The target is the energy transducer TonB from Alphaproteobacteria, possibly a single domain of it.

Target sequence: AQQAAQASAPAAPTARRGAADGLDVSAPPGASRNYAAKVRSWLYAHKIYPRRARMRHEEGRVQVRFVIDRAGVLIEGVIIQGSGNGALDEEAAAMMRRASPFPKAPGDVPGERIEFVAPIEFILPV

The binder is an antibody Fv with this starting sequence: VH: QVQLVQSGAEVKKPGASVKVSCKASGYTSTRYYIHWVRQAPGQGLEWMGETYPGNGSTTYNEKFKGKATMTRDTSTSTAYMELSSLRSEDTAVYYCTIYILRESALFYWGQGTLVTVSS VL: DIVMTQTPLSLSVTPGQPASISCRSSQSLDLDDDNKYLEWYLQKPGQSPKLLIYKASNRASGVPDRFSGSGSGTGFTLKISRVEAEDVGVYYCFQSFLYPFTFGGGTKLEIK

The predicted pose of the binder on its target:
């Protein structure tokens, strides 16, 4: 599900200033939260625990920001705060790319570019 | 039985620095974060940042970047926080606390270290 | 930054009566239906804060069952079914969902 659109025409940065967590300040309560939850759930379903990190019992938390268009195509994905572990950080970046396209934006979510911020946690079973 | 023991109270002049220590005992897992929280006199709690002892990764609250430096010594199970260029508004109690990633909570707290900055 | 707003700022409660403290966040704290990154802490006079509730509704070990937490999304509640004298202190909500992690402003509980 990797898309070349991210590489071919980086979106204008000004669109990213309009929304956080898929929510526009003018959006009805609850509607954007439902979409944001769906987008995060979709992203997390694409997480793969890197084998090397699993073998070394390495855990961590990565905070990411990504922007999608109304069709769910990934425009930009960046790590805001890395885990300090290269393998975990690389997976966080890779899973954002694999998840494109995300679920389409519903009509009650405004904006041509929709920004999300999410934690990605890598936790091993006890 | 997990205990976090912090270094004692400090009185400093403006412009000085201070290094607060936080020694963990009774806890041997490397699957936790050390967090630092401050509380100015009569005020609420404020999160300053975290360090993952396993790899030394540190995340700072932007407000404290440049003011605080968080480090650790894994051989002694001790975390450190150094505050530089102290000002009177840095007067506060500074807590270390253990964040357990699986439970996503600050389970164990040190006793706090009062740092007083006065002329 | 996620802003955490607690109400009320203070409570004065007759022993044996219930108390309820509200916390609202400026953004959802839900990762999914089962993982909500909201915690409650109690700081008794002269003491360090102590964990009461994690993941919105789980009582920490040793916390009496008169304490309960609930909520999702942006709205969360801590309830004390029967307030006792040892419950005096300042209650803080805290989000560990997105950096920087942030506390609510606190709610002081007193016995009247």
């Amino acid at each position: 599900a990797q898309q070349a659109a991210q590489a071919s025409a980086p979106a204008a940065p000004t669109a990213r200033r309009g929304a956080a967590d898929g929510l526009d300040v003018s959006a009805p309560p609850g509607a954007s939260r439902n979409y944001a939850a769906k987008v995060r759930s979709w992203l997390y379903a694409h997480k793969i625990y890197p084998r090397r990190a699993r073998m070394r019992h390495e855990e961590g938390r990565v905070q990411v920001r990504f922007v999608i268009d109304r069709a769910g195509v990934l425009i930009e994905g960046v790590i805001i705060q890395g885990s300090g572990n290269g393998a975990l950080d690389e997976e966080a970046a890779a899973m954002m790319r694999r998840a494109s396209p995300f679920p389409k934006a519903p009509g009650d979510v405004p904006g041509e570019r929709i920004e999300f911020v999410a934690p990605i946690e890598f936790i091993l079973p006890v | 039985q997990v205990q976090l023991v912090q270094s004692g109270a400090e009185v400093k002049k403006p412009g000085a620095s201070v290094k607060v220590s936080c020694k963990a005992s009774g806890y041997t897992s490397t699957r936790y974060y050390i967090h630092w929280v401050r509380q100015a006199p009569g005020q609420g709690l404020e999160w300053m940042g975290e360090t993952y002892p396993g790899n030394g990764s540190t995340t700072y609250n932007e407000k404290f970047k440049g003011k605080a430096t968080m480090t650790r010594d894994t051989s002694t199970s001790t975390a450190y926080m150094e505050l530089s260029s102290l000002r009177s508004e840095d007067t506060a109690v500074y807590y270390c606390t253990i964040y357990i990633l699986r439970e996503s909570a600050l389970f164990y707290w040190g006793q706090g270290t009062l740092v007083t900055v006065s002329s | 930054d996620i802003v955490m707003t607690q109400t009320p700022l203070s409570l004065s409660v007759t022993p044996g009566q219930p108390a309820s403290i509200s916390c609202r966040s400026s953004q959802s704290l839900d990762l999914d239906d089962d993982n909500k990154y909201l915690e409650w802490y109690l700081q008794k006079p002269g003491q360090s804060p102590k964990l009461l509730i994690y993941k919105a509704s789980n009582r920490a070990s040793g916390v009496p069952d008169r304490f309960s937490g609930s909520g999702s999304g942006t709205g969360f509640t801590l309830k004390i079914s029967r307030v006792e004298a040892e419950d005096v202190g300042v209650y803080y909500c805290f989000q560990s969902f997105l950096y920087p992690f942030t506390f609510g402003g606190g709610t002081k509980l007193e016995i009247k």

The site spans TonB strand residues around R61, Q63, Q81 and V117 to E121, helix residues R40 and Y44, and neighboring loops. Binder residues carry a VH or VL label, and unlabelled residues belong to TonB. Numbering is sequential along each chain. All structures and binding effects here are computed, and none comes from experimental measurement.

Problem 1. In CDR-L3, VL F97 rests against R40 and P119 while its backbone hydrogen-bonds to R61, and VL L98 contacts Q63, V117 and A118. What does VL F97Y+L98T do?

Solution. The pair is predicted to destabilize the complex severely, leaving no reliable pose. Added polarity may disrupt packing, but this trial cannot separate the two swaps.

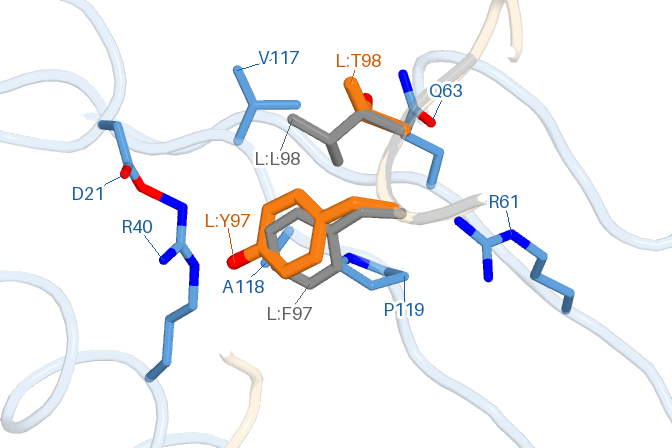
VL F97Y+L98T is overlaid on the earlier pose near R40, V117 and P119, with old side chains gray, new ones orange and target residues blue. In every panel, a dashed line is a polar contact in that particular model; the text goes by what most predictions agree on, which may be fewer bonds.

Problem 2. VL Y99 lies against R61, Q63 and Q81, with a backbone hydrogen bond to Q63. How does VL Y99D fare?

Solution. It is predicted to diminish binding greatly, and its placement is uncertain. Aspartate could in principle pair with R61, but it probably cannot replace the ring's broad surface.

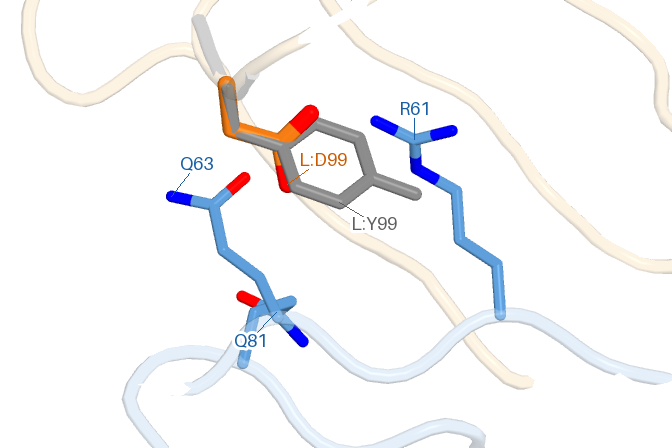
VL Y99D is overlaid near R61, Q63 and Q81.

Problem 3. VL F97M+Y99Q exchanges the ring beside R40 and P119, and the ring beside R61, Q63 and Q81, for flexible side chains. What follows?

Solution. The result is predicted to be highly damaging. There is no dependable structure to inspect, though flexible chains plausibly fit these surfaces less well than flat rings.

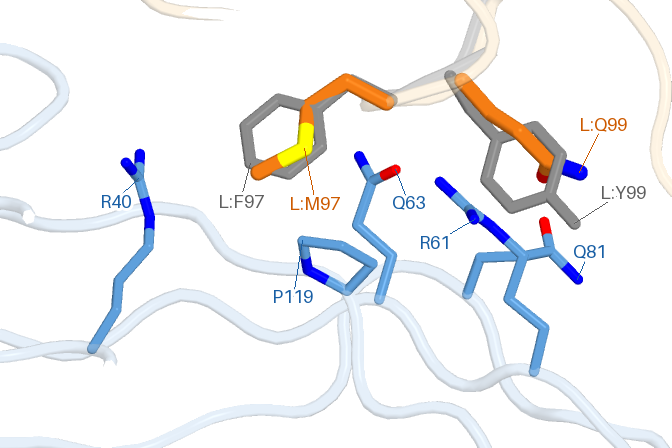
VL F97M+Y99Q is overlaid near R40, R61, Q63, Q81 and P119.

Problem 4. VH R31 forms a salt bridge with E59, and VH L101 touches G60 and I123. What is the effect of VH R31T+L101I?

Solution. Together they are predicted to destabilize the complex sharply, with no trustworthy pose. Threonine lacks the charge for a salt bridge, and isoleucine branches closer to the backbone than leucine. Either could be responsible.

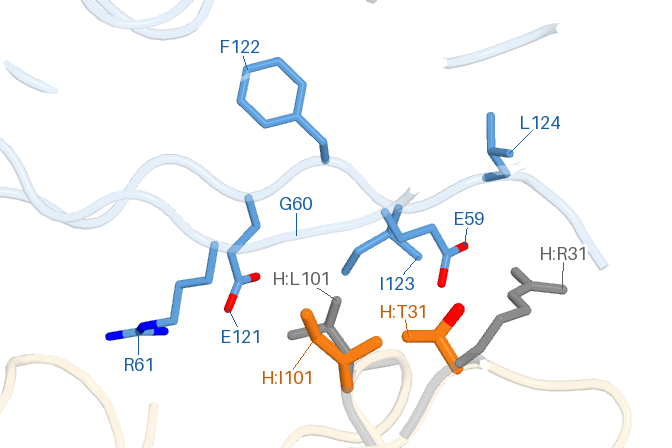
VH R31T+L101I is overlaid near E59, G60 and I123.

Problem 5. VL F97L puts an aliphatic side chain where the ring meets R40 and P119. How does the complex respond?

Solution. This swap alone is predicted to diminish binding severely, and no clear pose emerges. Hydrophobicity seems insufficient here, so phenylalanine's size and shape probably matter.

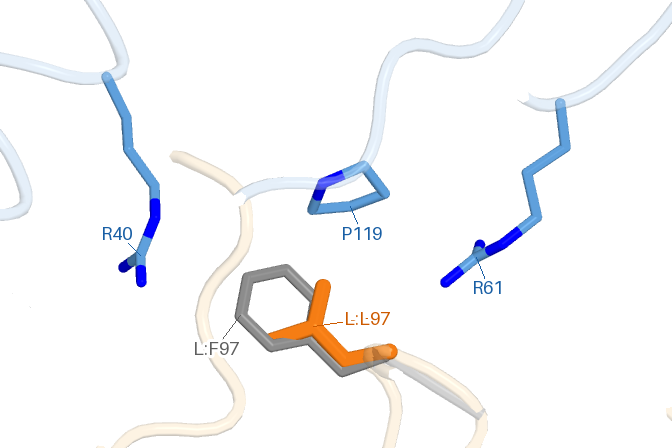
VL F97L is overlaid near R40, R61 and P119.

Problem 6. Neither VL S28 in CDR-L1 nor VL A56 in CDR-L2 touches TonB consistently. What comes of VL S28D+A56V?

Solution. The pair is predicted to boost binding, and both swaps enter the best design so far. VL D28 lies against R33 and forms a salt bridge with it, while VL V56 makes no lasting contact. The charge pair is a plausible reason, but an indirect contribution from valine remains possible.

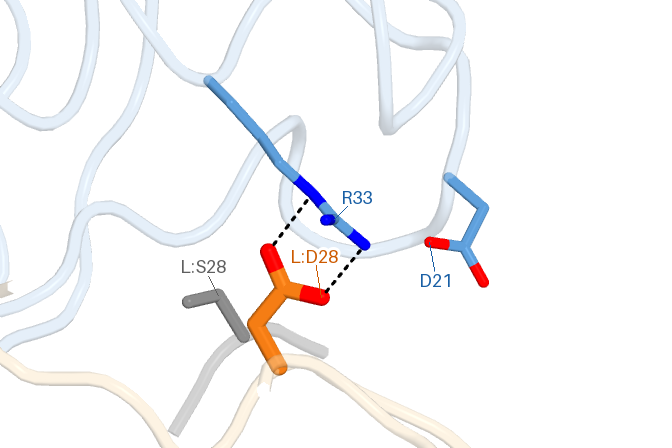
VL S28D is shown with D21 and R33.

Problem 7. VL Y37 touches and hydrogen-bonds to E121, and VL Y99 covers R61, Q63 and Q81. What happens with VL Y37S+Y99V?

Solution. This trial is predicted to be very damaging, and its binding geometry is unresolved. Serine is probably too short to reach E121, and valine offers less surface than tyrosine, although their separate costs are unknown.

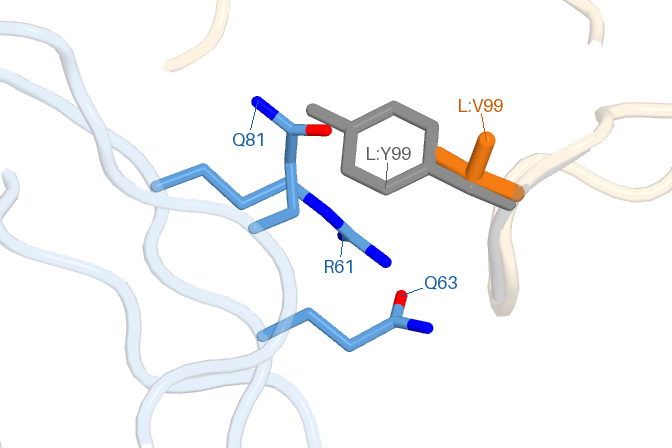
VL Y99V is overlaid near R61, Q63 and Q81.

Problem 8. VL D28E lengthens the acid paired with R33 by one methylene group. What does that change?

Solution. It is predicted to diminish binding, so aspartate stays. Glutamate keeps both the packing and the salt bridge with R33, and the contacts therefore do not explain the loss. A more flexible chain may cost more to hold in place.

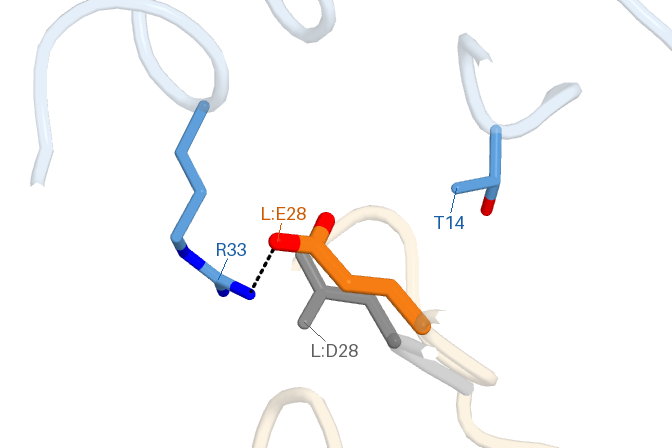
VL D28E is shown with T14 and R33.

Problem 9. VH I100 sits in CDR-H3 without a persistent target contact. How does VH I100T turn out?

Solution. The swap is predicted to destabilize the complex. Threonine makes no regular contact either, but nearby VH R102 loses its packing against I123. Isoleucine may help support the loop's shape.

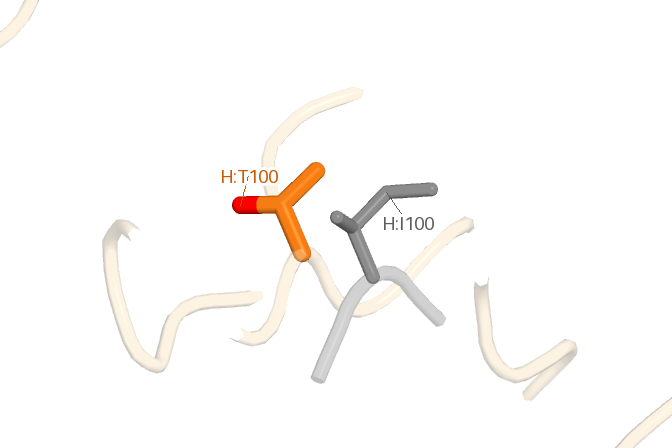
VH I100T is shown, with no target residue close enough to draw.

Problem 10. VL L31 now leans on R40 and Y44 of the helix, while VL Y99 meets R61, Q63 and Q81. What about VL L31A+Y99N?

Solution. These swaps are predicted to diminish binding drastically, leaving no credible pose. Both shrink a packing side chain, which is the likely cost, but the share due to VL L31A is unknown.

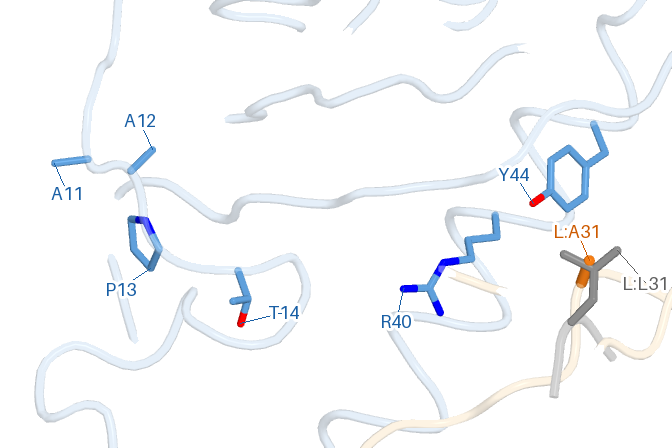
VL L31A is overlaid near R40 and Y44.

Problem 11. VH T30 in CDR-H1 has no sustained contact with TonB. What does VH T30R bring?

Solution. It is predicted to be advantageous and joins the best design so far. Arginine also has no steady partner, so direct contacts give no explanation. Longer-range electrostatics or an effect on the loop are possibilities.

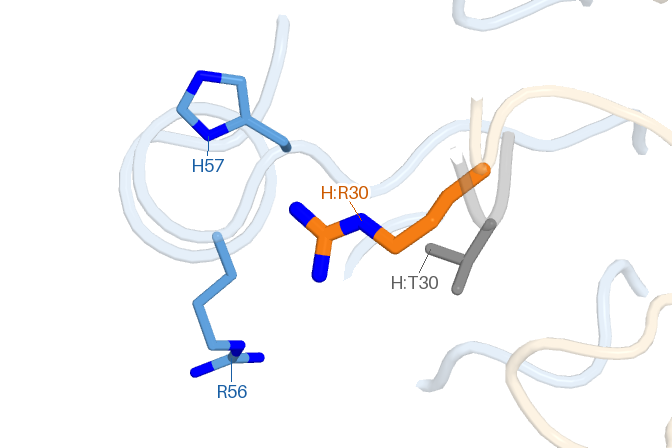
VH T30R is shown with R56 and H57.

Problem 12. VL L98K places a charge where leucine meets Q63, V117 and A118. What is the outcome?

Solution. Lysine is predicted to destabilize the complex greatly, and the binder cannot be placed with confidence. Burying a charge against valine and alanine probably strips away water without supplying a compensating partner.

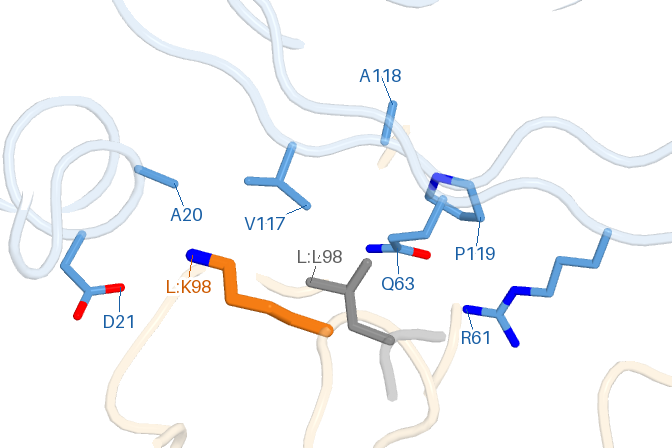
VL L98K is overlaid near Q63, V117 and A118.

Problem 13. VH S104 in CDR-H3 only grazes E121, and VL D28 has its salt bridge with R33. How does VH S104R + VL D28S compare?

Solution. The combination is predicted to stabilize the complex and becomes the best design so far. VH R104 forms a salt bridge with E121, while the restored VL S28 gives up R33 and just brushes L23. Elsewhere, VH N55 gains packing against G84 and a hydrogen bond to the S83 backbone, VL Y99 gains a hydrogen bond to R61, and VH R31 loses one to the P125 backbone. A salt bridge within the main site may be worth more than one at its edge, although neither swap is tested alone.

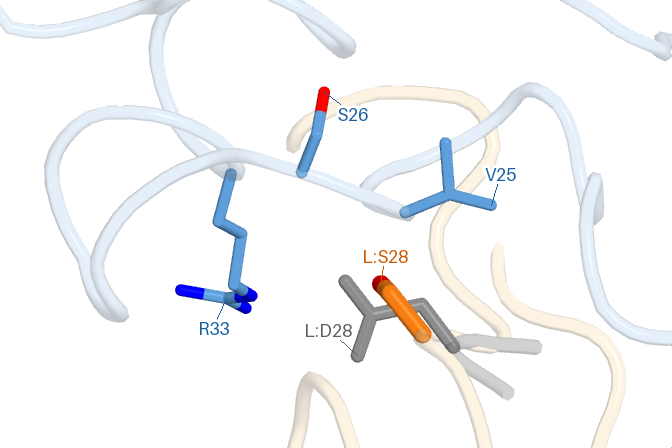
VL D28S is shown with V25, S26 and R33.

Problem 14. VH F107 in CDR-H3 makes no consistent target contact, and VL S28 lightly touches L23. What results from VH F107I + VL S28D?

Solution. The pair is predicted to be tolerated, with binding essentially unchanged, and is not carried forward. VL D28 regains its packing and salt bridge with R33, while VH I107 finds no steady partner. Either the bridge adds little here or the two swaps offset each other.

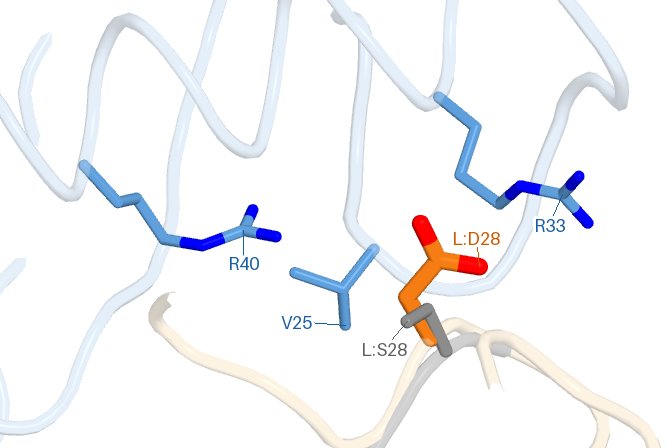
VL S28D is shown with V25, R33 and R40.

Problem 15. VH I100 lacks a regular target partner, and VL S28 still skims L23. Where does VH I100T + VL S28D lead?

Solution. It is predicted to be damaging. The R33 salt bridge returns, but the pose shifts, and VH L101 leaves G60, E121 and I123 for E59. VH R31 gains a hydrogen bond to the L124 backbone, and VH R104 settles against E121. Given its earlier result alone, VH I100T is the likelier cause, perhaps by disturbing CDR-H3.

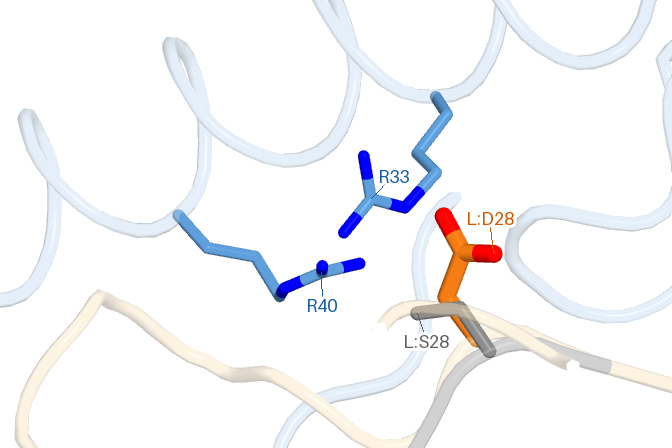
VL S28D is shown with R33 and R40.

Problem 16. VL L98N replaces the leucine against Q63, V117 and A118 with a neutral polar residue of similar size. What happens?

Solution. Asparagine is predicted to diminish binding and is not kept. It hydrogen-bonds to Q63 but loses leucine's packing. As the pose shifts, VL Q27 meets V25, VL Y37 meets P119 and the VL F97 backbone bonds to Q63, while VL Y99 loses its R61 packing and its backbone bond to Q63. As with lysine, a polar group seems a poor substitute on this largely nonpolar patch.

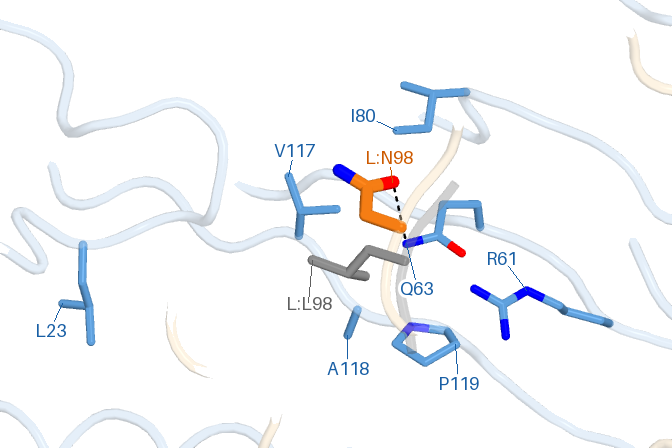
VL L98N is shown with R61, Q63, V117 and A118.

The best design overall comes from trial 13. It carries VH T30R+S104R and VL A56V, and is predicted to bind far better than the start.

Final sequence: VH: QVQLVQSGAEVKKPGASVKVSCKASGYTSRRYYIHWVRQAPGQGLEWMGETYPGNGSTTYNEKFKGKATMTRDTSTSTAYMELSSLRSEDTAVYYCTIYILRERALFYWGQGTLVTVSS VL: DIVMTQTPLSLSVTPGQPASISCRSSQSLDLDDDNKYLEWYLQKPGQSPKLLIYKVSNRASGVPDRFSGSGSGTGFTLKISRVEAEDVGVYYCFQSFLYPFTFGGGTKLEIK

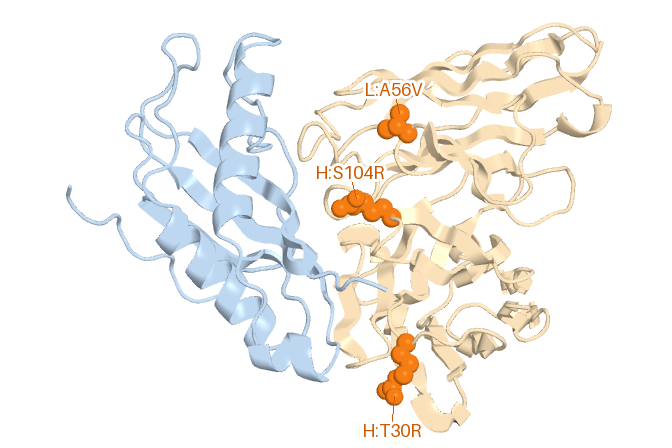
The whole final complex shows TonB in pale blue and the binder in pale orange, with side chains that differ from the start as orange spheres.

Against this target, the predictions favor a CDR-L3 that covers the strands with aromatic and nonpolar side chains: VL F97 on P119, VL L98 on Q63, V117 and A118, and VL Y99 across R61, Q63 and Q81. Around these, the favored design has leucines at VL 31 against the helix and VH 101 against G60 and I123, arginines at VH 31 and VH 104 facing E59 and E121, and VL Y37 hydrogen-bonding to E121. The evidence for those surrounding positions comes only from paired swaps. VH Y33, VH N55 and VH R102 add modelled hydrogen bonds to TonB's backbone, VH T59 bonds to Q81 and VL F101 lies against R61, though no trial varies them.

Away from direct contact, the predictions favor arginine at VH 30 and isoleucine at VH 100 over threonine, while an acid at VL 28 appears optional. They disfavor removing the rings at VL 97 and VL 99 or making VL 98 polar or charged, even when the swap offers a new hydrogen bond.